Side-chain chemistry of a minibinder against a DUF4333 protein

The target is a DUF4333 domain-containing protein from Thioalkalivibrio: MKTKMMLATAGIGLLLTGCSGGPSTGDVEQALQAATDQMAQEMAQMGMPAEDVSFDVHSRNCAEVDGGRAYDCTIEATLSDGRGNTEEIADEIRMVEGSNGWRVTR

The starting design is a helical minibinder of 90 residues: MKKSLSKKELRKLRRQLFRQFRKVMKKNPGKSKEEIQEEFQEIFLDLYLPDLFDEDDEKSYRIYRRIAATFYRRFFRMLYRIEKKKEKKK

Co-folded model of the target and the binder:
């Protein structure tokens, strides 16, 4: 006899939702890449060489702020310079969702 | 919300960075490449980063500093090569 009362414990369960309010790890990676691309454009305008900076985000823990218009996230990631150098980082960032996707506030 | 730097602002910043780099090189003739790189990194970051942020939103400053420091290493090599080439011509 199988019980139908499955207790979906409502802890910090990572349920797949299509309408989640906070950024995913992919959203964090996209936002960090956008920040990097913007800085790369500024560096290029100053005549600086190109650099392939990228982030591999391993985890994020985000909390809603400003009534849900922004999120403060603690992230863990690997920063790569595209030349074989990497750095493990743990930082706090603030993110907002704009018309073109998530952005790290500047 | 902080806006991106304009072309005019970036040209001014470029001139300041080259001027400051030449000053560091002249002031420290006996220092190694690595010592000059460390000293100029702080000057670069102090000139570039503060103009990017609103006064009341510095939450993300550290990640932008890490990105800038990563770009800096290659920028420094370019500046150093240029200045050493000038010294060799003399």
């Amino acid at each position: 006899m199988k019980t139908k009362m499955m207790l979906a414990t409502a802890g910090i369960g990572l349920l797949l939702t299509g309408c989640s309010g906070g950024p995913s790890t992919g959203d964090v990676e996209q936002a960090l890449q956008a920040a990097t691309d913007q800085m790369a454009q500024e560096m290029a305008q100053m005549g600086m060489p190109a650099e392939d900076v990228s982030f591999d985000v391993h985890s994020r823990n985000c909390a809603e702020v400003d009534g849900g218009r922004a999120y403060d996230c603690t992230i863990e990631a690997t920063l790569s310079d595209g030349r074989g150098n990497t750095e493990e980082i743990a930082d706090e960032i603030r993110m907002v969702e704009g018309s073109n996707g998530w952005r790290v506030t500047r | 919300m902080k806006k991106s730097l304009s072309k005019k602002e970036l040209r001014k910043l470029r001139r300041q960075l080259f001027r400051q780099f030449r000053k560091v090189m002249k002031k420290n003739p006996g220092k190694s490449k690595e010592e000059i790189q460390e000293e100029f990194q702080e000057i670069f970051l102090d000139l570039y980063l503060p103009d990017l942020f609103d006064e009341d939103d510095e939450k993300s400053y550290r990640i932008y500093r890490r990105i800038a420091a990563t770009f800096y290493r290659r920028f420094f090599r370019m500046l150093y090569r240029i200045e050493k080439k000038k010294e060799k011509k003399k």

The site includes a target helix and loop rich in methionine (M39, M43, M46, M48), beside strands bearing nonpolar V53, F55 and I93 and charged E87, D91 and R106. Binder helix 4 lies across these elements, while helices 1 and 2 meet the methionines. All structures here, and all judgments of whether binding rises, falls or holds, are computed rather than measured.

Substitutions are always in the binder. Each design is made from, and compared with, the best so far, called the baseline.

The first design carries L10->F, D57->N, K59->Q and R62->M, and predicted affinity is about unchanged. In helix 3, glutamine 59 gives up lysine's salt bridges to target D72 and E92, while asparagine 57 gains a hydrogen bond to the backbone of target R106. Either these changes offset each other or the salt bridges contribute little. The start remains the baseline.

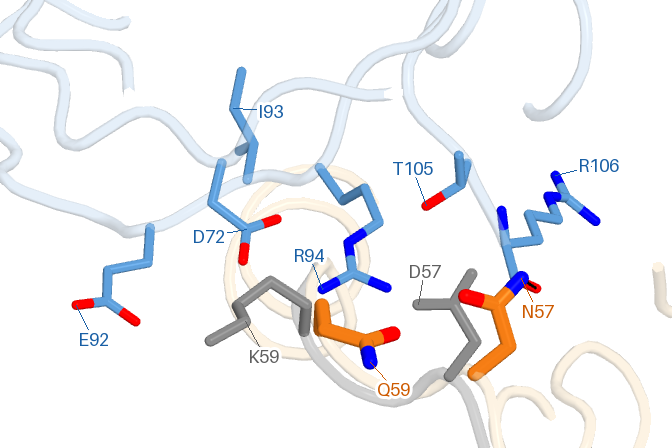
K59->Q and D57->N near target D72, E92, R94 and R106, with old side chains gray, new ones orange and target residues blue. Throughout, dashed lines are the polar contacts of just the one model drawn; a bond that most other predictions lack is treated as absent in the text.

Next come L17->F, Y48->N, Y64->Q and F75->L, which together are computed to be unfavorable. Tyrosine 48 in helix 2 covers target M39 and M43, whereas asparagine makes no lasting contact. Tyrosine 64 in helix 4 lies against target A35, M39, V104 and R106, of which glutamine keeps only R106. Smaller polar side chains probably cover this nonpolar surface poorly.

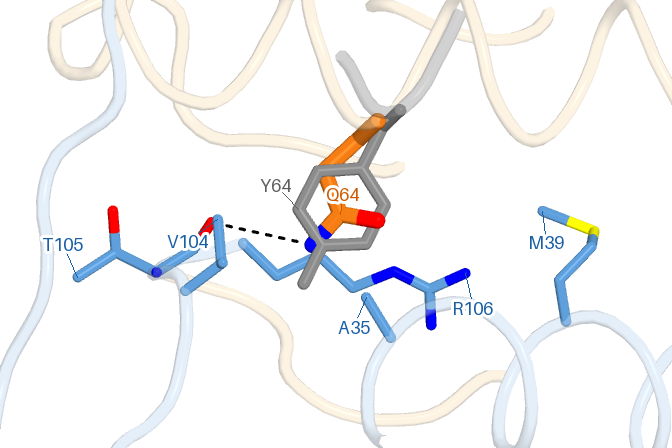
Y64->Q beside target A35, M39, V104, T105 and R106.

With K2->M, Y48->F, D57->E and F71->L, predicted affinity is higher. Phenylalanine 48 loses the hydrogen bond to target E42 but rests against target M39, E42, M43 and M46. Leucine 71 in helix 4 keeps most of the old ring's neighbors, and its backbone now hydrogen bonds to that of target E51. A better nonpolar fit is plausible, though no substitution is isolated. All four enter the new baseline.

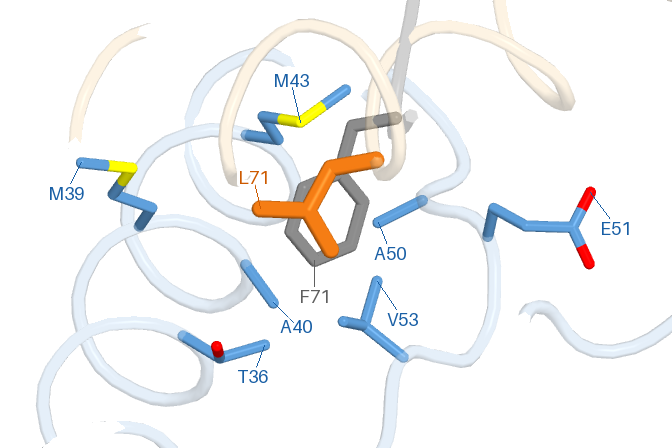
F71->L among target T36, M39, M43, E51 and V53.

The combination F48->Q, K59->Y, Y64->F and R66->I is predicted to destabilize the complex. Glutamine 48 largely withdraws from the target methionines, and phenylalanine 64 lacks the hydroxyl to bond with the backbone of target V104. Isoleucine 66 cannot replace arginine's salt bridges from helix 4 to target E87 and D91. Any of these losses could be responsible.

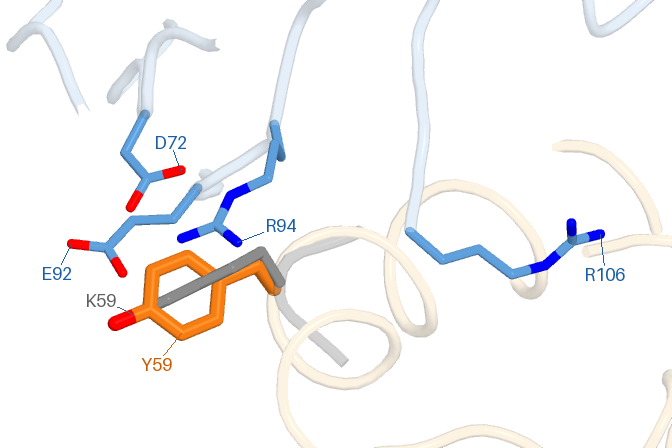
K59->Y near target D72, E92, R94 and R106.

A design with F48->L, D51->P, S60->N and Y72->F roughly matches the baseline in silico and is not kept. Asparagine 60 preserves serine's hydrogen bonds to the backbone of target R94 and T105 and adds contact with target V104. Leucine 48 only grazes target M46, so either the ring's packing is dispensable or gains elsewhere make up for it.

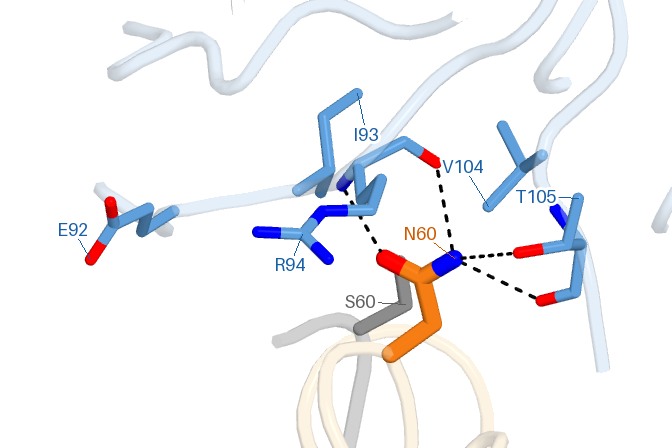
S60->N beside target R94, V104 and T105.

The substitutions M1->S, L10->Y, F44->N and S60->Y are computed to be strongly unfavorable. Phenylalanine 44 in helix 2 sits against target M43 and M48, and asparagine holds neither. Tyrosine 60 brings a large ring against target D72, E92, I93 and R94, and tyrosine 10 bonds to target Q45. These new contacts may be outweighed by uncovered methionines or by crowding at position 60.

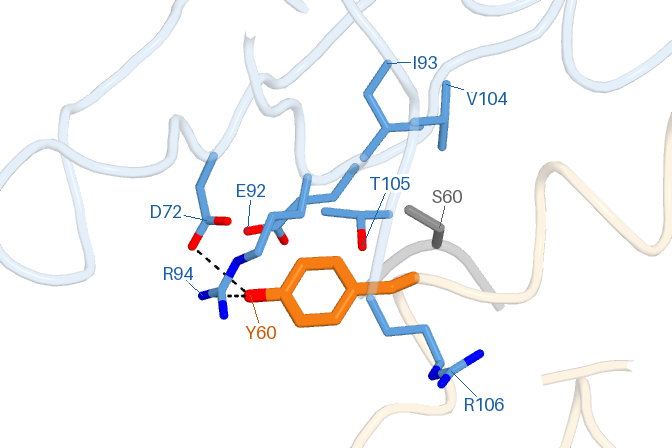
S60->Y near target D72, E92, I93 and R94.

For R14->F, K59->L, I67->L and F75->Y, predicted affinity is lower. Position 14 in helix 1 loses its hydrogen bond to the backbone of target M46, and position 59 its salt bridge to target E92. Leucine 67 in helix 4 still meets target M39 and F55 but no longer T36. Since leucine and isoleucine are the same size, branching may matter here.

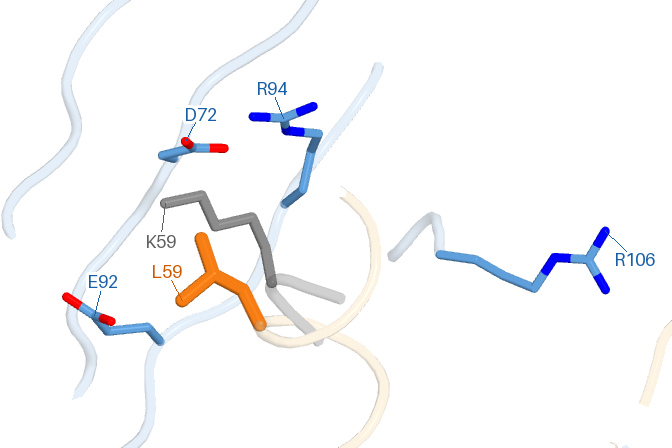
K59->L near target D72, E92, R94 and R106.

The design bearing K59->R, I63->V, I67->N and L71->R underperforms by a wide margin in silico. Asparagine 67 and arginine 71 both hydrogen bond to target T36, and the arginine pairs with target D37. However, position 67 leaves target F55 and position 71 leaves target M39. Polar groups must shed water to enter a nonpolar site, a cost the new bonds probably fail to repay.

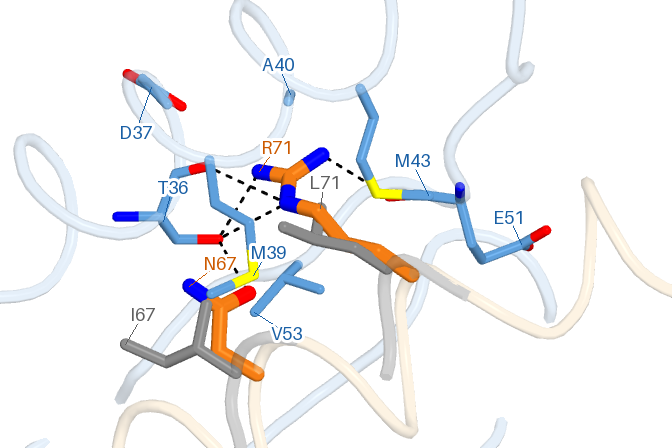
L71->R and I67->N among target T36, D37, M39, M43 and F55.

Making E58->M, R62->E, I63->V and F75->M is computed to be about neutral, and the baseline stands. Salt bridges from position 58 to target R106 and from 62 to target D91 disappear, suggesting that these pairs add little. Valine 63 loses target L32 but retains I93, and methionine 75 keeps target M48 while adding M43.

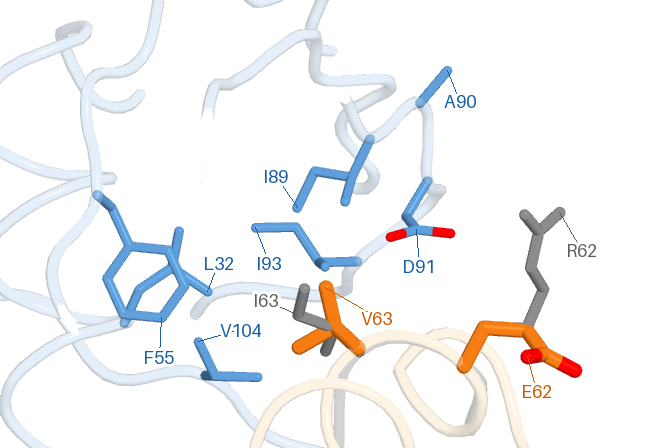
I63->V and R62->E near target L32, F55, D91 and I93.

After R14->K, P29->A, T70->V and R74->K, predicted affinity scarcely moves, so none is kept. Lysine 14 bonds to the backbone of target M46 just as arginine does. Valine 70, similar in shape to threonine, still meets target V53 and L79. Lysine 74 loses the salt bridge to target E51 but continues to lie along that loop.

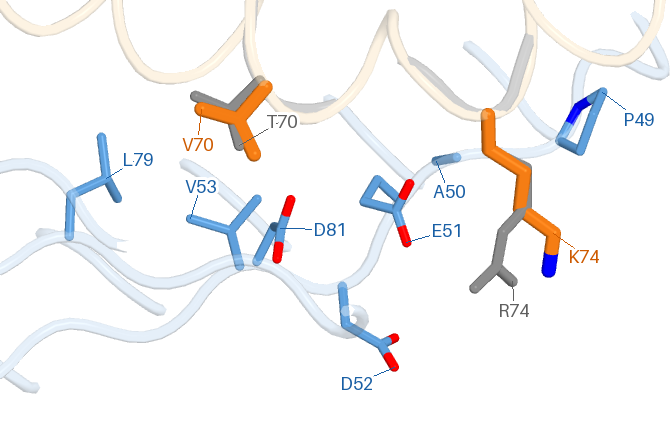
T70->V and R74->K beside target P49, E51, V53 and L79.

The set F48->W, L49->I, K59->Y and F75->L performs much like the baseline in silico and does not replace it. Tryptophan 48 covers target M39 and M43, and leucine 75 meets target M43 and M48, so the methionines keep nonpolar partners. K59->Y is tolerated here, which suggests that its companions caused the earlier predicted loss.

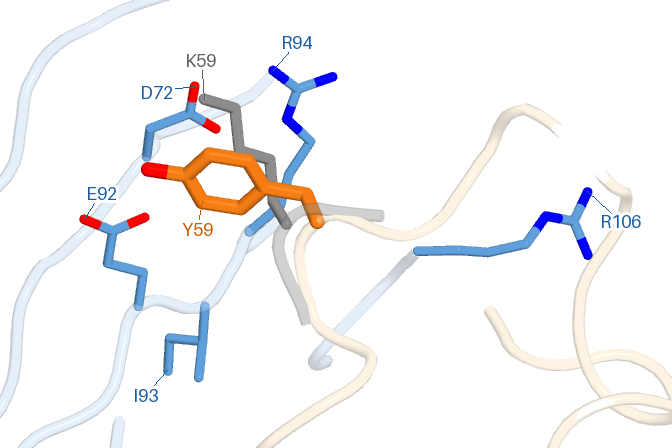
K59->Y beside target D72, E92, I93, R94 and R106.

Combining T70->V, Y72->Q, R74->K and I82->E has little computed effect, and the baseline stays. Valine 70 again keeps target V53 and L79, and lysine 74 again forgoes the salt bridge to target E51. Positions 72 and 82 have little or no contact with the target, which may be why they accept glutamine and glutamate.

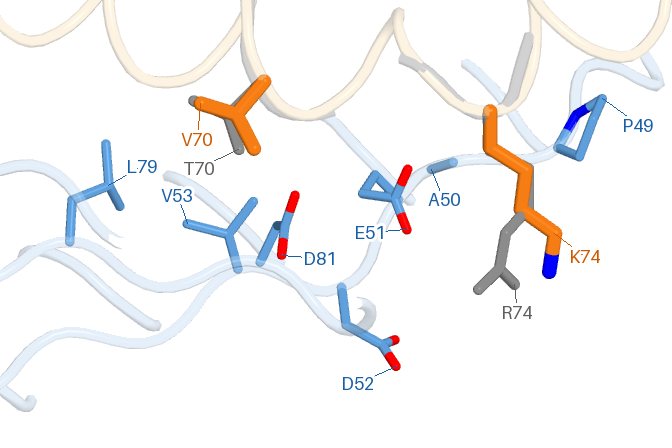
T70->V and R74->K near target A50, E51, V53, L79 and D81.

With D51->A, E58->Y, S60->N and R74->K, the complex is predicted to be about as stable, and nothing carries forward. Positions 51 and 58 release target R106. Asparagine 60 this time touches target I93 without bonding to the backbone of target R94 or T105. The polar contacts around helix 3 appear expendable.

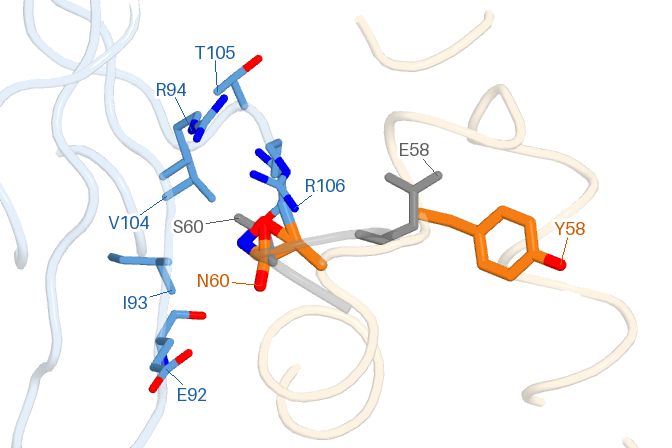
S60->N and E58->Y near target I93, R94, T105 and R106.

The group L17->M, F44->N, R73->Y and F75->L is predicted to destabilize the complex greatly. Asparagine 44 again loses target M43 and M48, and binder F48 also comes away from target M39 and M43. Tyrosine 73 gives up a salt bridge to target D81. Both designs containing F44->N fall far behind, suggesting that this ring supports the surrounding nonpolar cluster, although it is never changed alone.

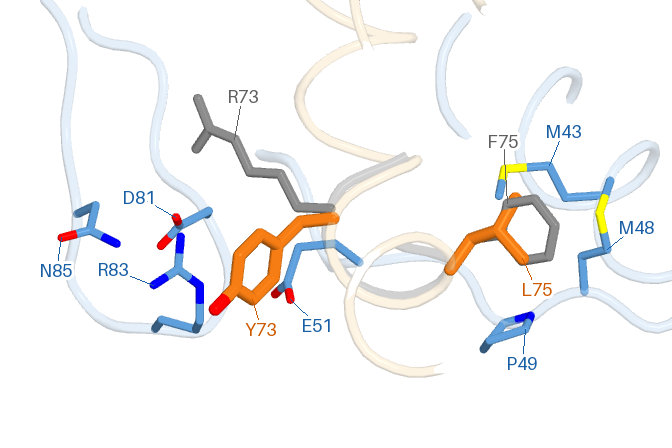
F75->L and R73->Y near target M48, E51, D81 and R83.

A design carrying L10->H, P50->G, E58->Y and S60->N outperforms the baseline in silico. Histidine 10 in helix 1 keeps leucine's packing against target Q45 and M46 and adds a hydrogen bond to target E42, which the backbone of binder L5 also engages. The other new residues make no lasting target contact. Because E58->Y and S60->N also appear in a neutral design, the histidine or the backbone freedom of glycine 50 is the likelier cause. All four join the baseline.

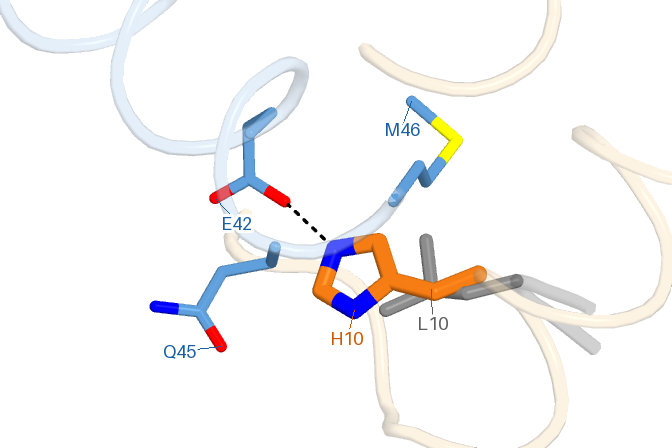
L10->H beside target E42, Q45 and M46.

Introducing M2->I, R74->K, F75->A and K90->Q leaves predicted affinity about level, and the baseline is retained. Isoleucine 2 keeps target Q38 and M39 as neighbors. Even alanine at 75 touches target M48 and preserves the backbone hydrogen bond with target P49, so a large side chain seems unnecessary there.

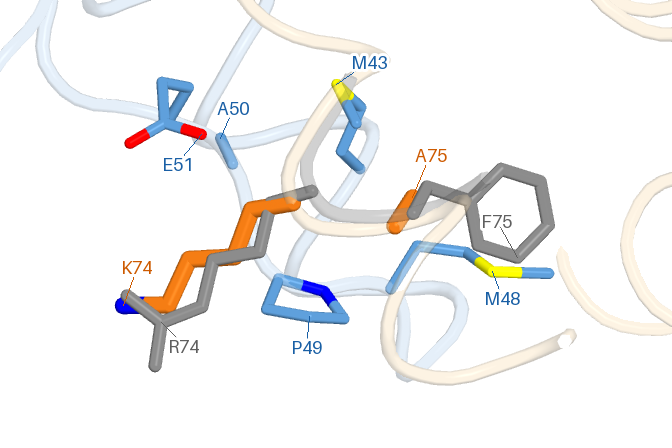
R74->K and F75->A along target M48, P49, A50 and E51.

Together, K3->E, L52->I, I67->M and R77->Q are computed to be unfavorable. Methionine 67 reaches target L32 and A35 but, like leucine, loses target T36. Glutamine 77 drops a salt bridge to target E51, and binder M2 and L5 lose their hold on the target helix. The result fits a preference for isoleucine at 67 without proving it.

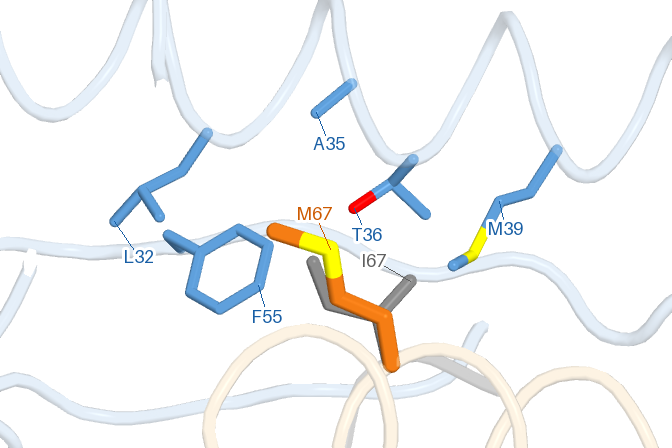
I67->M among target L32, A35, T36, M39 and F55.

The best design overall therefore carries K2->M, L10->H, Y48->F, P50->G, D57->E, E58->Y, S60->N and F71->L. Its predicted affinity is far higher than that of the start, and its interface is modelled with confidence. Its sequence is: MMKSLSKKEHRKLRRQLFRQFRKVMKKNPGKSKEEIQEEFQEIFLDLFLGDLFDEDEYKNYRIYRRIAATLYRRFFRMLYRIEKKKEKKK

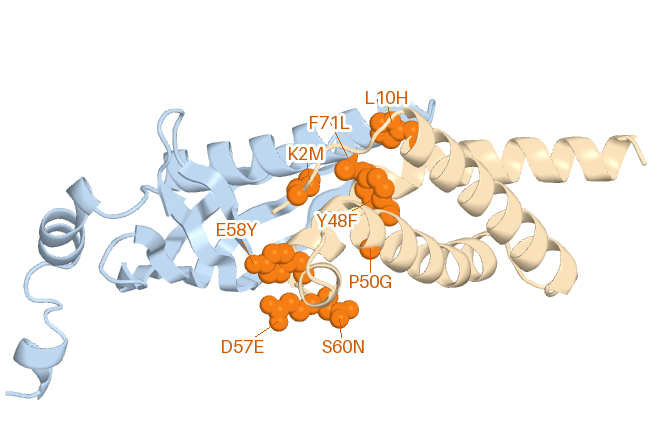
The final complex, with the target pale blue, the binder pale orange and side chains that differ from the start as orange spheres.

For this target, the predictions favor a closely fitted nonpolar center, although each position's role is inferred from grouped substitutions. Binder F44 and F48 cover the target methionines, with tryptophan or leucine also tolerated at 48. On helix 4, the favored residues are isoleucine or valine at 63, tyrosine at 64, isoleucine at 67 and leucine at 71. Around this center, the favored design places binder H10 against target E42 and binder R66 against target E87 and D91.

The predictions argue against small or flexible polar residues at binder positions 44 and 48, polar or charged ones at 67 and 71, and even conservative replacements of binder Y64 and I67. They are more permissive at binder positions 58, 59, 62, 74 and 75, and they do not reward extra hydrogen bonds or salt bridges that come at the expense of central nonpolar packing.